# Antibody substitutions at the surface of a DinB-like protein

The antibody Fv covers a patch of helices and loops on a DinB-like domain-containing protein, where tryptophans, histidines and valines lie among acidic side chains. All structures and outcomes here come from computation, not measurement.

Target: MHADNGLIERIETYWRELLKALEGIPEEHWLVPGAVGDWSVKDLLVHIAYWDADADARVRRIMAGKSPELPEDSSWEVHSVEAVAQRADWSLERAWSNLHETHAAMLATLQAAREAGTVIPPGVIDNCTYNHYAEHIADLHAYRERLGR

Starting design: VH: QVQLQQSGPGLVKPSQTLSLTCGISGDSITNGHSLWNWLRQSPSRGLEWLGRTYLNIRWKNDYAVSMKSRITINPDTSRNQFSLQLNSVTPEDTAVYYCARMPNKLRIPIDIALDVWGRGTLVTVSS VL: QSVLTQPPSASGTPGQRVTISCSGSSSNIGLFPVNWYQQVPGKPPKLLIYYNNKRASGVSDRFSGSKSGTSASLAISGLQSEDEADYYCEALDSKTKAIVFGGGTKLTVL

The predicted pose of the binder on its target:
């Protein structure tokens, strides 16, 4: 297991770039399906927040001396689709607030883990956080190009 | 380019274990963005998904409910391959067996499709 | 039997448009993307359409896919003799957490 004082900084670096990529999409398009597959930008916000909450839960388990694995921890593609479908009636305001609140909660947990000397093994949250943001930054850039920007 | 190369015996006696392997070139089995699948096809049952293996924190498996008591799929990271074992076979297990890759973009189900297939291995279960 | 329902056969003459249906349920096609595979006799299935309507690399624009509700459709325009094959639809199923297929449609070009 490795201490990684750079993990929080890496997550925040990619998070800032994600927010810039979102700001590059005119807000009149945020409810229109088709930003990533059939999903709108709003759906994407819901999806990103879901996986930030997933990362938060895994770190909390490690801090409690438990395995970072969660119940029903297979088939993440099913979880992604179900989460977006279950929240399809959310307003953009609710999706946006949830995105920021969920990310802030995860960062608070990561900071507490760092202060406690808790080691988060590689591969536990990398693909829920900064690698995940990096992939969607690329998706949002491609969307902006399709919109003619 | 990713290619899948299957190997294993084409004739298995009833009650024995069917064993096949799938070698991977052009990709790594430890690629956390890929799911490594086994399927089969027969005239009576058509195309059936049997199960998969993948690396998520640790190696995990998902198996079709119909196969759960008899199937094992294992990675072999040193040989960059994965295997299928199907126990207690009967003539109803006669089929062409395929391995296939499913890419899995990080946490989003776009491009989730069986995009690379092995050539297939006919396995006949007969005495 | 197959979880997704396809007609067992379809036919057309060269130059015509043919559609192949795929019927599922709220736990599969209703929630997840539909993929289509082409299988020429003696060969493995080949990815044709993914994510409902996106063509795999190298697939002619004569092939198109669509999805509505719990059903999907594959359309082939400008039918050619090379299109004779079996066609399979596929989706994830949330109840079984398994990949499920249609029974296949044998397309004949008359």
């Amino acid at each position: 297991m490795h201490a990684d004082n750079g993990l929080i900084e890496r997550i925040e670096t990619y998070w800032r770039e994600l927010l810039k990529a979102l700001e590059g999409i005119p807000e009149e398009h945020w409810l229109v399906p088709g930003a990533v597959g059939d999903w709108s930008v709003k759906d994407l916000l819901v999806h990103i927040a879901y996986w930030d909450a997933d990362a938060d839960a895994r770190v909390r388990r490690i801090m409690a001396g438990k395995s970072p694995e969660l119940p029903e921890d297979s088939s993440w593609e099913v979880h992604s689709v179900e989460a977006v479908a279950q929240r399809a009636d959310w307003s953009l305001e609710r999706a946006w607030s949830n995105l920021h609140e969920t990310h802030a909660a995860m960062l608070a947990t990561l900071q507490a883990a760092r202060e406690a000397g808790t080691v988060i093994p590689p591969g536990v949250i990398d693909n829920c956080t900064y690698n995940h943001y990096a992939e969607h930054i690329a998706d949002l850039h491609a969307y902006r190009e399709r919109l003619g920007r | 380019q990713v290619q899948l190369q299957q190997s294993g015996p084409g004739l298995v006696k009833p009650s024995q274990t069917l064993s096949l392997t799938c070698g991977i070139s052009g990709d790594s089995i430890t690629n956390g963005h890929s799911l490594w699948n086994w399927l089969r096809q027969s005239p009576s049952r058509g195309l059936e998904w049997l199960g998969r293996t993948y690396l998520n924190i640790r190696w995990k498996n998902d198996y079709a409910v119909s196969m759960k008591s008899r199937i094992t799929i294992n990675p072999d990271t040193s040989r960059n391959q994965f295997s299928l074992q199907l126990n207690s076979v009967t003539p109803e297990d006669t089929a062409v067996y395929y391995c296939a890759r499913m890419p899995n973009k990080l946490r989003i189900p776009i491009d989730i499709a069986l995009d690379v297939w092995g050539r297939g291995t006919l396995v006949t279960v007969s005495s | 039997q197959s979880v997704l329902t396809q007609p067992p056969s379809a036919s057309g003459t060269p130059g015509q448009r043919v559609t192949i249906s795929c019927s599922g349920s709220s736990s599969n096609i209703g929630l997840f993307p539909v993929n289509w595979y082409q299988q020429v006799p003696g060969k493995p299935p080949k990815l044709l359409i993914y994510y409902n309507n996106k063509r795999a690399s190298g697939v002619s624009d004569r092939f198109s896919g669509s999805k509505s509700g719990t059903s999907a459709s594959l359309a082939i325009s400008g039918l050619q003799s090379e299109d004779e094959a079996d066609y399979y639809c596929e989706a994830l199923d949330s109840k079984t957490k398994a990949i499920v297929f249609g029974g296949g449609t044998k397309l004949t070009v008359l």

Numbering is sequential along each chain. H: and L: mark the binder's heavy and light chains, and unprefixed residues belong to the target. The baseline is the best design so far.

## 1. H:Ile108

Tryptophan in place of H:Ile108, in CDR-H3, is expected to leave binding about as it is. The larger ring retains the contacts with Val36, Trp39 and His136 and adds His47, without evident benefit. Isoleucine stays.

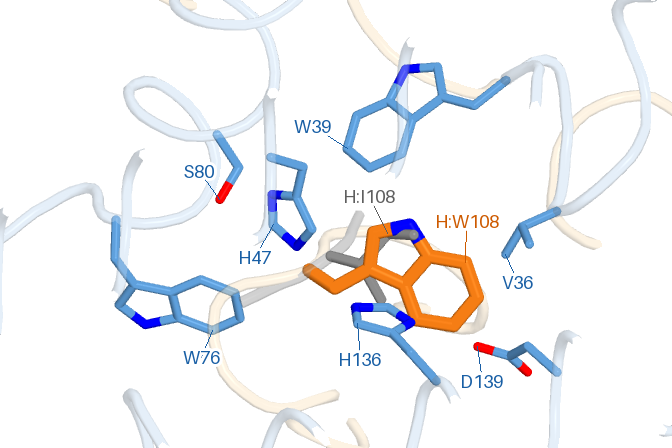
Tryptophan (orange) in place of H:Ile108 (gray), with target residues including Val36, Trp39, His47 and His136 (blue). Each close-up shows one of several predicted models, with close polar atoms joined by dashes; the text counts only contacts that most of the models share.

## 2. H:Leu106 and L:Ser94

With phenylalanine in place of H:Leu106 and asparagine in place of L:Ser94, predicted binding is far weaker than the baseline's. The CDR-H3 leucine lies against Asn127, Asn131 and Glu135, while the CDR-L3 serine grazes Glu82. The variant cannot be placed reliably, leaving the cause unresolved, and is dropped.

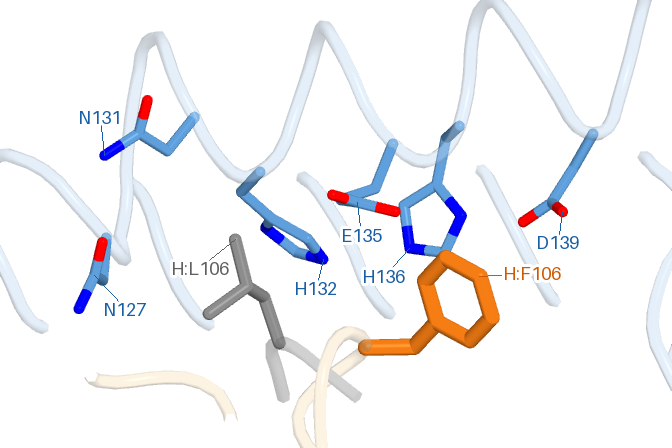
Phenylalanine in place of H:Leu106, with Asn127, Asn131 and Glu135.

## 3. H:Leu106 and H:Arg107

The binder with phenylalanine in place of H:Leu106 and tyrosine in place of H:Arg107 is predicted to be comparable to the baseline. Phenylalanine keeps only Asn127, whereas tyrosine adds Asn127 and Cys128 to arginine's contacts with Trp51, Trp76 and His132. Loss and gain may cancel, and neither substitution is kept.

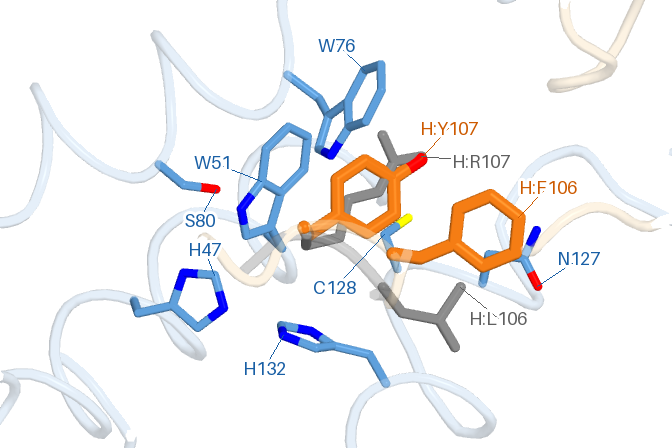
Phenylalanine and tyrosine in place of H:Leu106 and H:Arg107, with Trp51, Trp76 and Asn127.

## 4. H:Arg58

Alanine is modeled in place of H:Arg58, in CDR-H2, and appears to leave binding unaffected. The salt bridge to Glu69 disappears, but H:Lys60 forms one instead, which may compensate. Arginine stays.

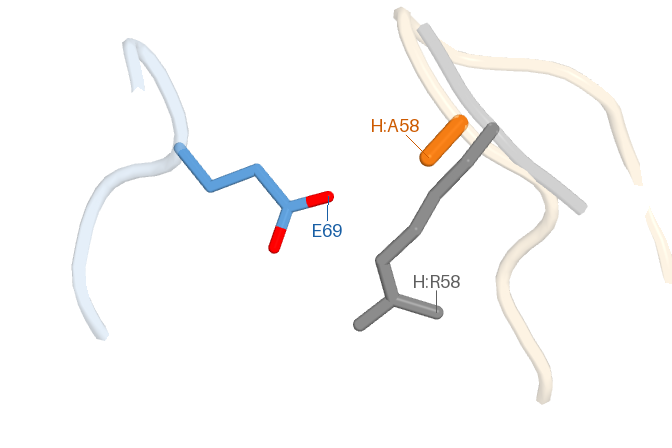
Alanine in place of H:Arg58, with Glu69.

## 5. H:Arg52

Against the baseline, the variant with asparagine in place of H:Arg52 ranks far lower for predicted binding. This CDR-H2 arginine hydrogen-bonds to Ser75 and forms a salt bridge with Glu77. A short, neutral amide probably cannot replace it, although no dependable structure emerges. The substitution is rejected.

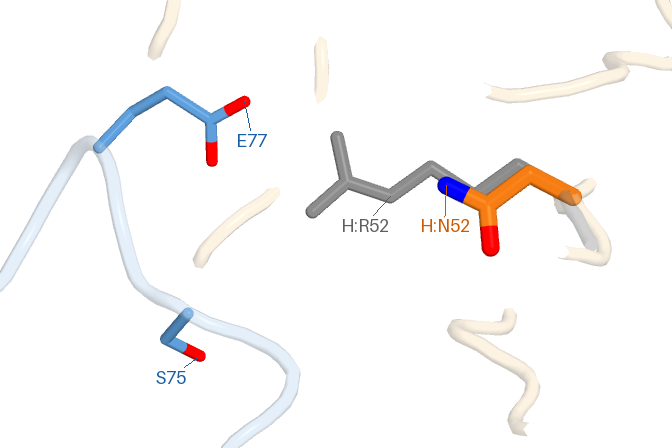
Asparagine in place of H:Arg52, with Ser75 and Glu77.

## 6. H:Leu106 and H:Pro109

Given tyrosine in place of H:Leu106 and tryptophan in place of H:Pro109, the binder is predicted to bind worse. Proline rests against Trp39 and Val81 and may stiffen CDR-H3. Two bulky rings could disturb that loop, but the variant's placement is uncertain and neither can be blamed alone. Both are dropped.

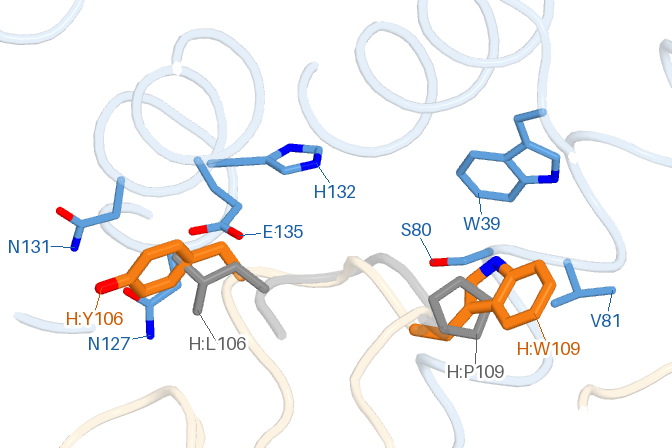
Tyrosine and tryptophan in place of H:Leu106 and H:Pro109, with Trp39, Val81 and Asn131.

## 7. H:Lys105

Asparagine in place of H:Lys105, in CDR-H3, is expected to weaken binding. Lysine runs alongside Glu135 and pairs with Asp139. Losing positive charge beside these acids is a plausible cause, though the new contacts cannot be established. Lysine is retained.

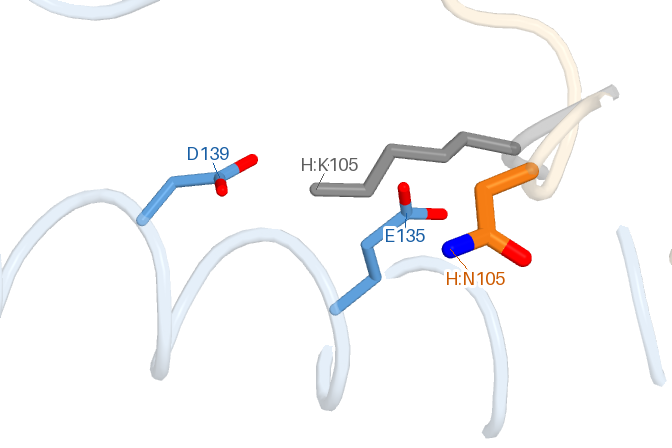
Asparagine in place of H:Lys105, with Glu135 and Asp139.

## 8. L:Leu31

With phenylalanine in place of L:Leu31, in CDR-L1, computed binding is about the same as the baseline's. The ring reaches beyond Val81 to Glu82 and Ala85, but heavy-chain contacts with Trp76 and His47 are lost, perhaps offsetting this. The baseline stands.

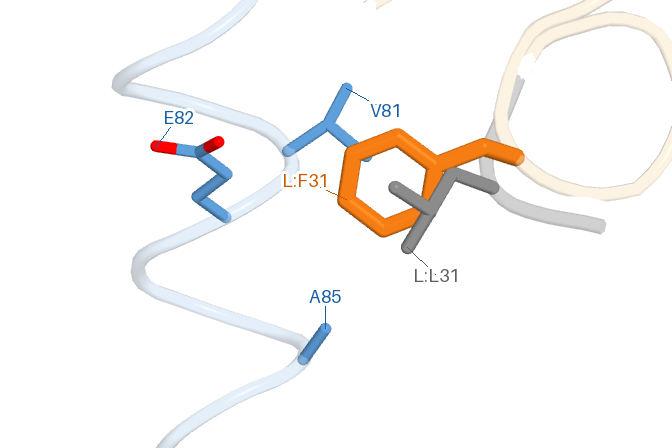
Phenylalanine in place of L:Leu31, with Val81, Glu82 and Ala85.

## 9. H:Ile57

The variant with tryptophan in place of H:Ile57, in CDR-H2, is a stronger predicted binder than the baseline. Isoleucine meets only Val124, while the broad indole also covers Pro68 and Gly123, and H:Lys60 gains a salt bridge to Glu69. The wider coverage of these target loops probably outweighs lost contacts with Trp76. This variant becomes the baseline.

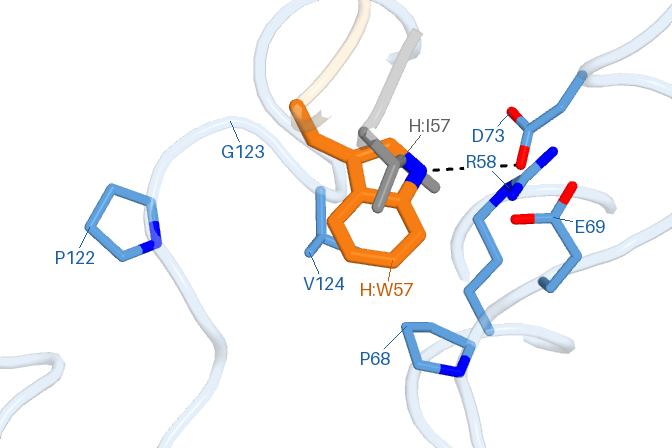
Tryptophan in place of H:Ile57, with Pro68, Gly123 and Val124.

## 10. H:Asn104 and H:Arg107

Modeled together in CDR-H3, threonine in place of H:Asn104 and tyrosine in place of H:Arg107 appear to enhance binding greatly. Threonine touches Trp76, as asparagine does. Tyrosine preserves the contacts with Trp51, His132 and Ser80 and adds Trp76, Asn127 and Cys128, while H:Asn56 gains a hydrogen bond to Asn127. A ring plausibly suits this aromatic pocket, but the two substitutions' contributions cannot be separated. Both are carried forward.

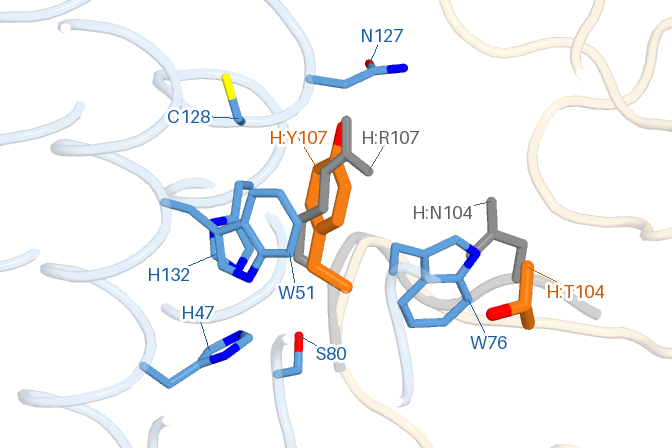
Threonine and tyrosine in place of H:Asn104 and H:Arg107, with Trp51, Trp76 and His132.

## 11. H:Arg52 and H:Tyr107

Benchmarked against the baseline, the variant with alanine in place of H:Arg52 and leucine in place of H:Tyr107 ranks lower for predicted binding. Alanine gives up the Glu77 salt bridge, and leucine falls short of Asn127 and Cys128. Either loss could matter, and neither substitution is kept.

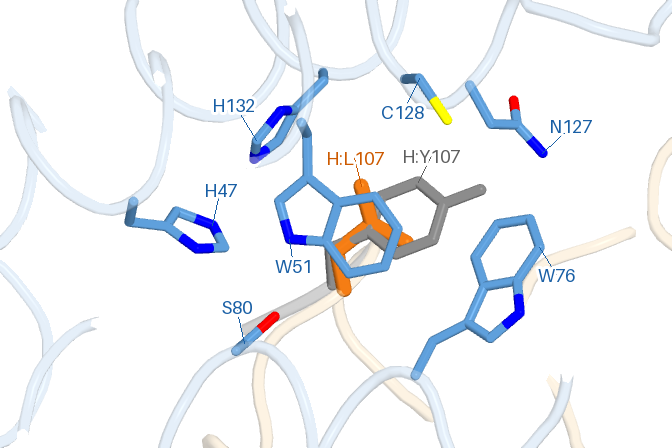
Leucine in place of H:Tyr107, with Trp51, Trp76, Asn127 and Cys128.

## 12. L:Leu31

Given alanine in place of L:Leu31, the binder is expected to bind much as before. The methyl group only brushes Val81, suggesting that leucine's fuller contact there contributes little. The baseline is unchanged.

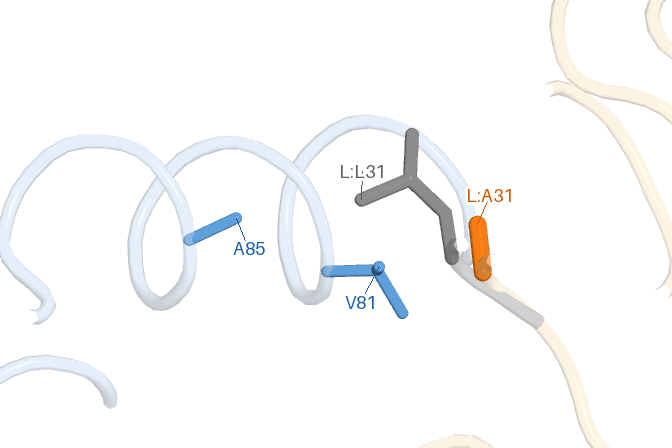
Alanine in place of L:Leu31, with Val81 and Ala85.

## 13. H:Lys105 and L:Ile99

Arginine in place of H:Lys105, together with tyrosine in place of L:Ile99, is expected to improve binding. Lysine forms a salt bridge only with Asp139, whereas arginine's broad charged group also pairs with Glu135. In CDR-L3, where isoleucine has no lasting target contact, tyrosine hydrogen-bonds to Glu77. Either may help on this acidic surface, and both enter the baseline.

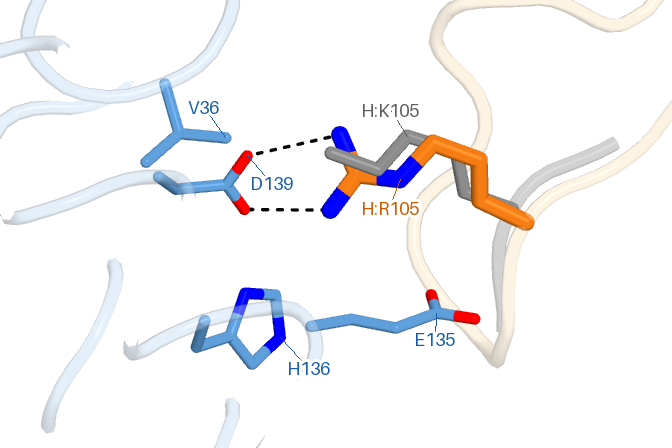
Arginine in place of H:Lys105, with Glu135 and Asp139.

## 14. H:Tyr107

With isoleucine in place of H:Tyr107, predicted binding is weaker than the baseline's. Contacts with Trp51 and His132 and the backbone hydrogen bond to Ser80 survive, but those with Trp76, Asn127 and Cys128 vanish. The smaller, branched side chain apparently underfills the pocket. Tyrosine stays.

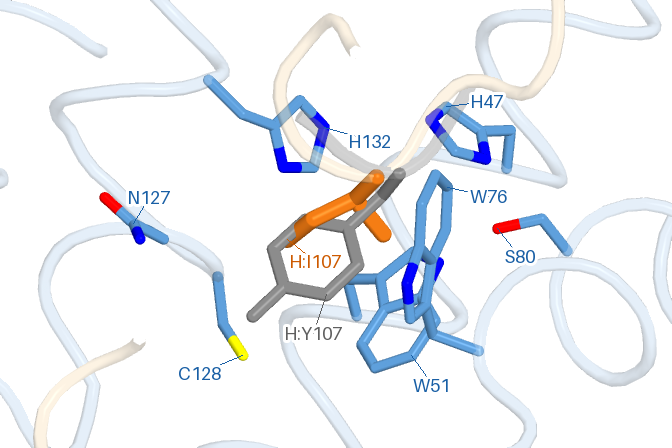
Isoleucine in place of H:Tyr107, with Trp51, Trp76, Cys128 and His132.

## 15. H:Ile108 and L:Leu31

The binder with threonine in place of H:Ile108 and lysine in place of L:Leu31 is comparable to the baseline in predicted binding. Threonine trades nonpolar contact with Val36 and Trp39 for hydrogen bonds to His47 and His136. Lysine trades Val81 for a salt bridge to Glu82. The polar contacts may simply replace what is lost, and neither substitution is adopted.

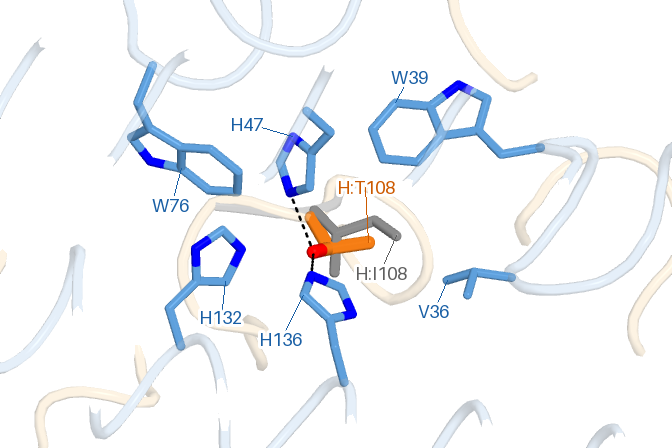
Threonine in place of H:Ile108, with Val36, Trp39, His47 and His136.

## The final design and what the target favors

The best design is variant 13, whose confidently modeled interface ranks far above the start for predicted binding. Its substituted residues are H:Trp57, H:Thr104, H:Arg105, H:Tyr107 and L:Tyr99.

Final design: VH: QVQLQQSGPGLVKPSQTLSLTCGISGDSITNGHSLWNWLRQSPSRGLEWLGRTYLNWRWKNDYAVSMKSRITINPDTSRNQFSLQLNSVTPEDTAVYYCARMPTRLYIPIDIALDVWGRGTLVTVSS VL: QSVLTQPPSASGTPGQRVTISCSGSSSNIGLFPVNWYQQVPGKPPKLLIYYNNKRASGVSDRFSGSKSGTSASLAISGLQSEDEADYYCEALDSKTKAYVFGGGTKLTVL

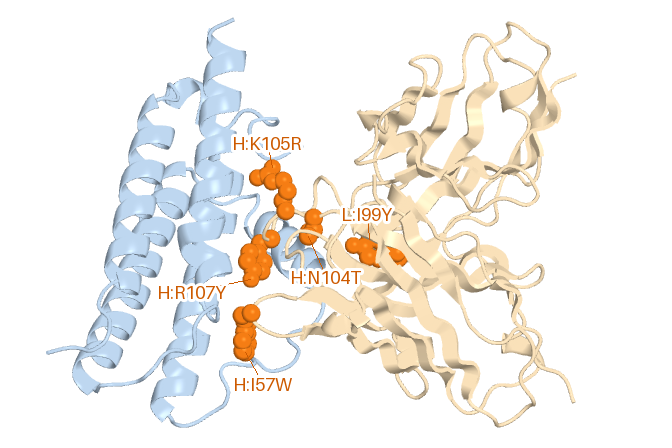
The final complex, with the target pale blue, the binder pale orange and side chains that differ from the start as orange spheres.

The predictions favor an interface carried mainly by CDR-H3 and CDR-H2, with aromatic rings at two sites: H:Tyr107 among Trp51, Trp76 and His132, and H:Trp57 across Pro68, Gly123 and Val124. They also favor positive charge facing the target's acids, with H:Arg52 at Glu77 and H:Arg105 at Glu135 and Asp139. Support for H:Thr104, L:Tyr99 and arginine over lysine at H:105 comes only from paired substitutions.

Positions H:58, H:108 and L:31 tolerate the alternatives tried, and extra contacts there bring no predicted gain. The predictions argue against short, neutral side chains at H:52 and H:105, aliphatic replacements for H:Tyr107 and, less certainly, bulky rings at H:106 and H:109 together.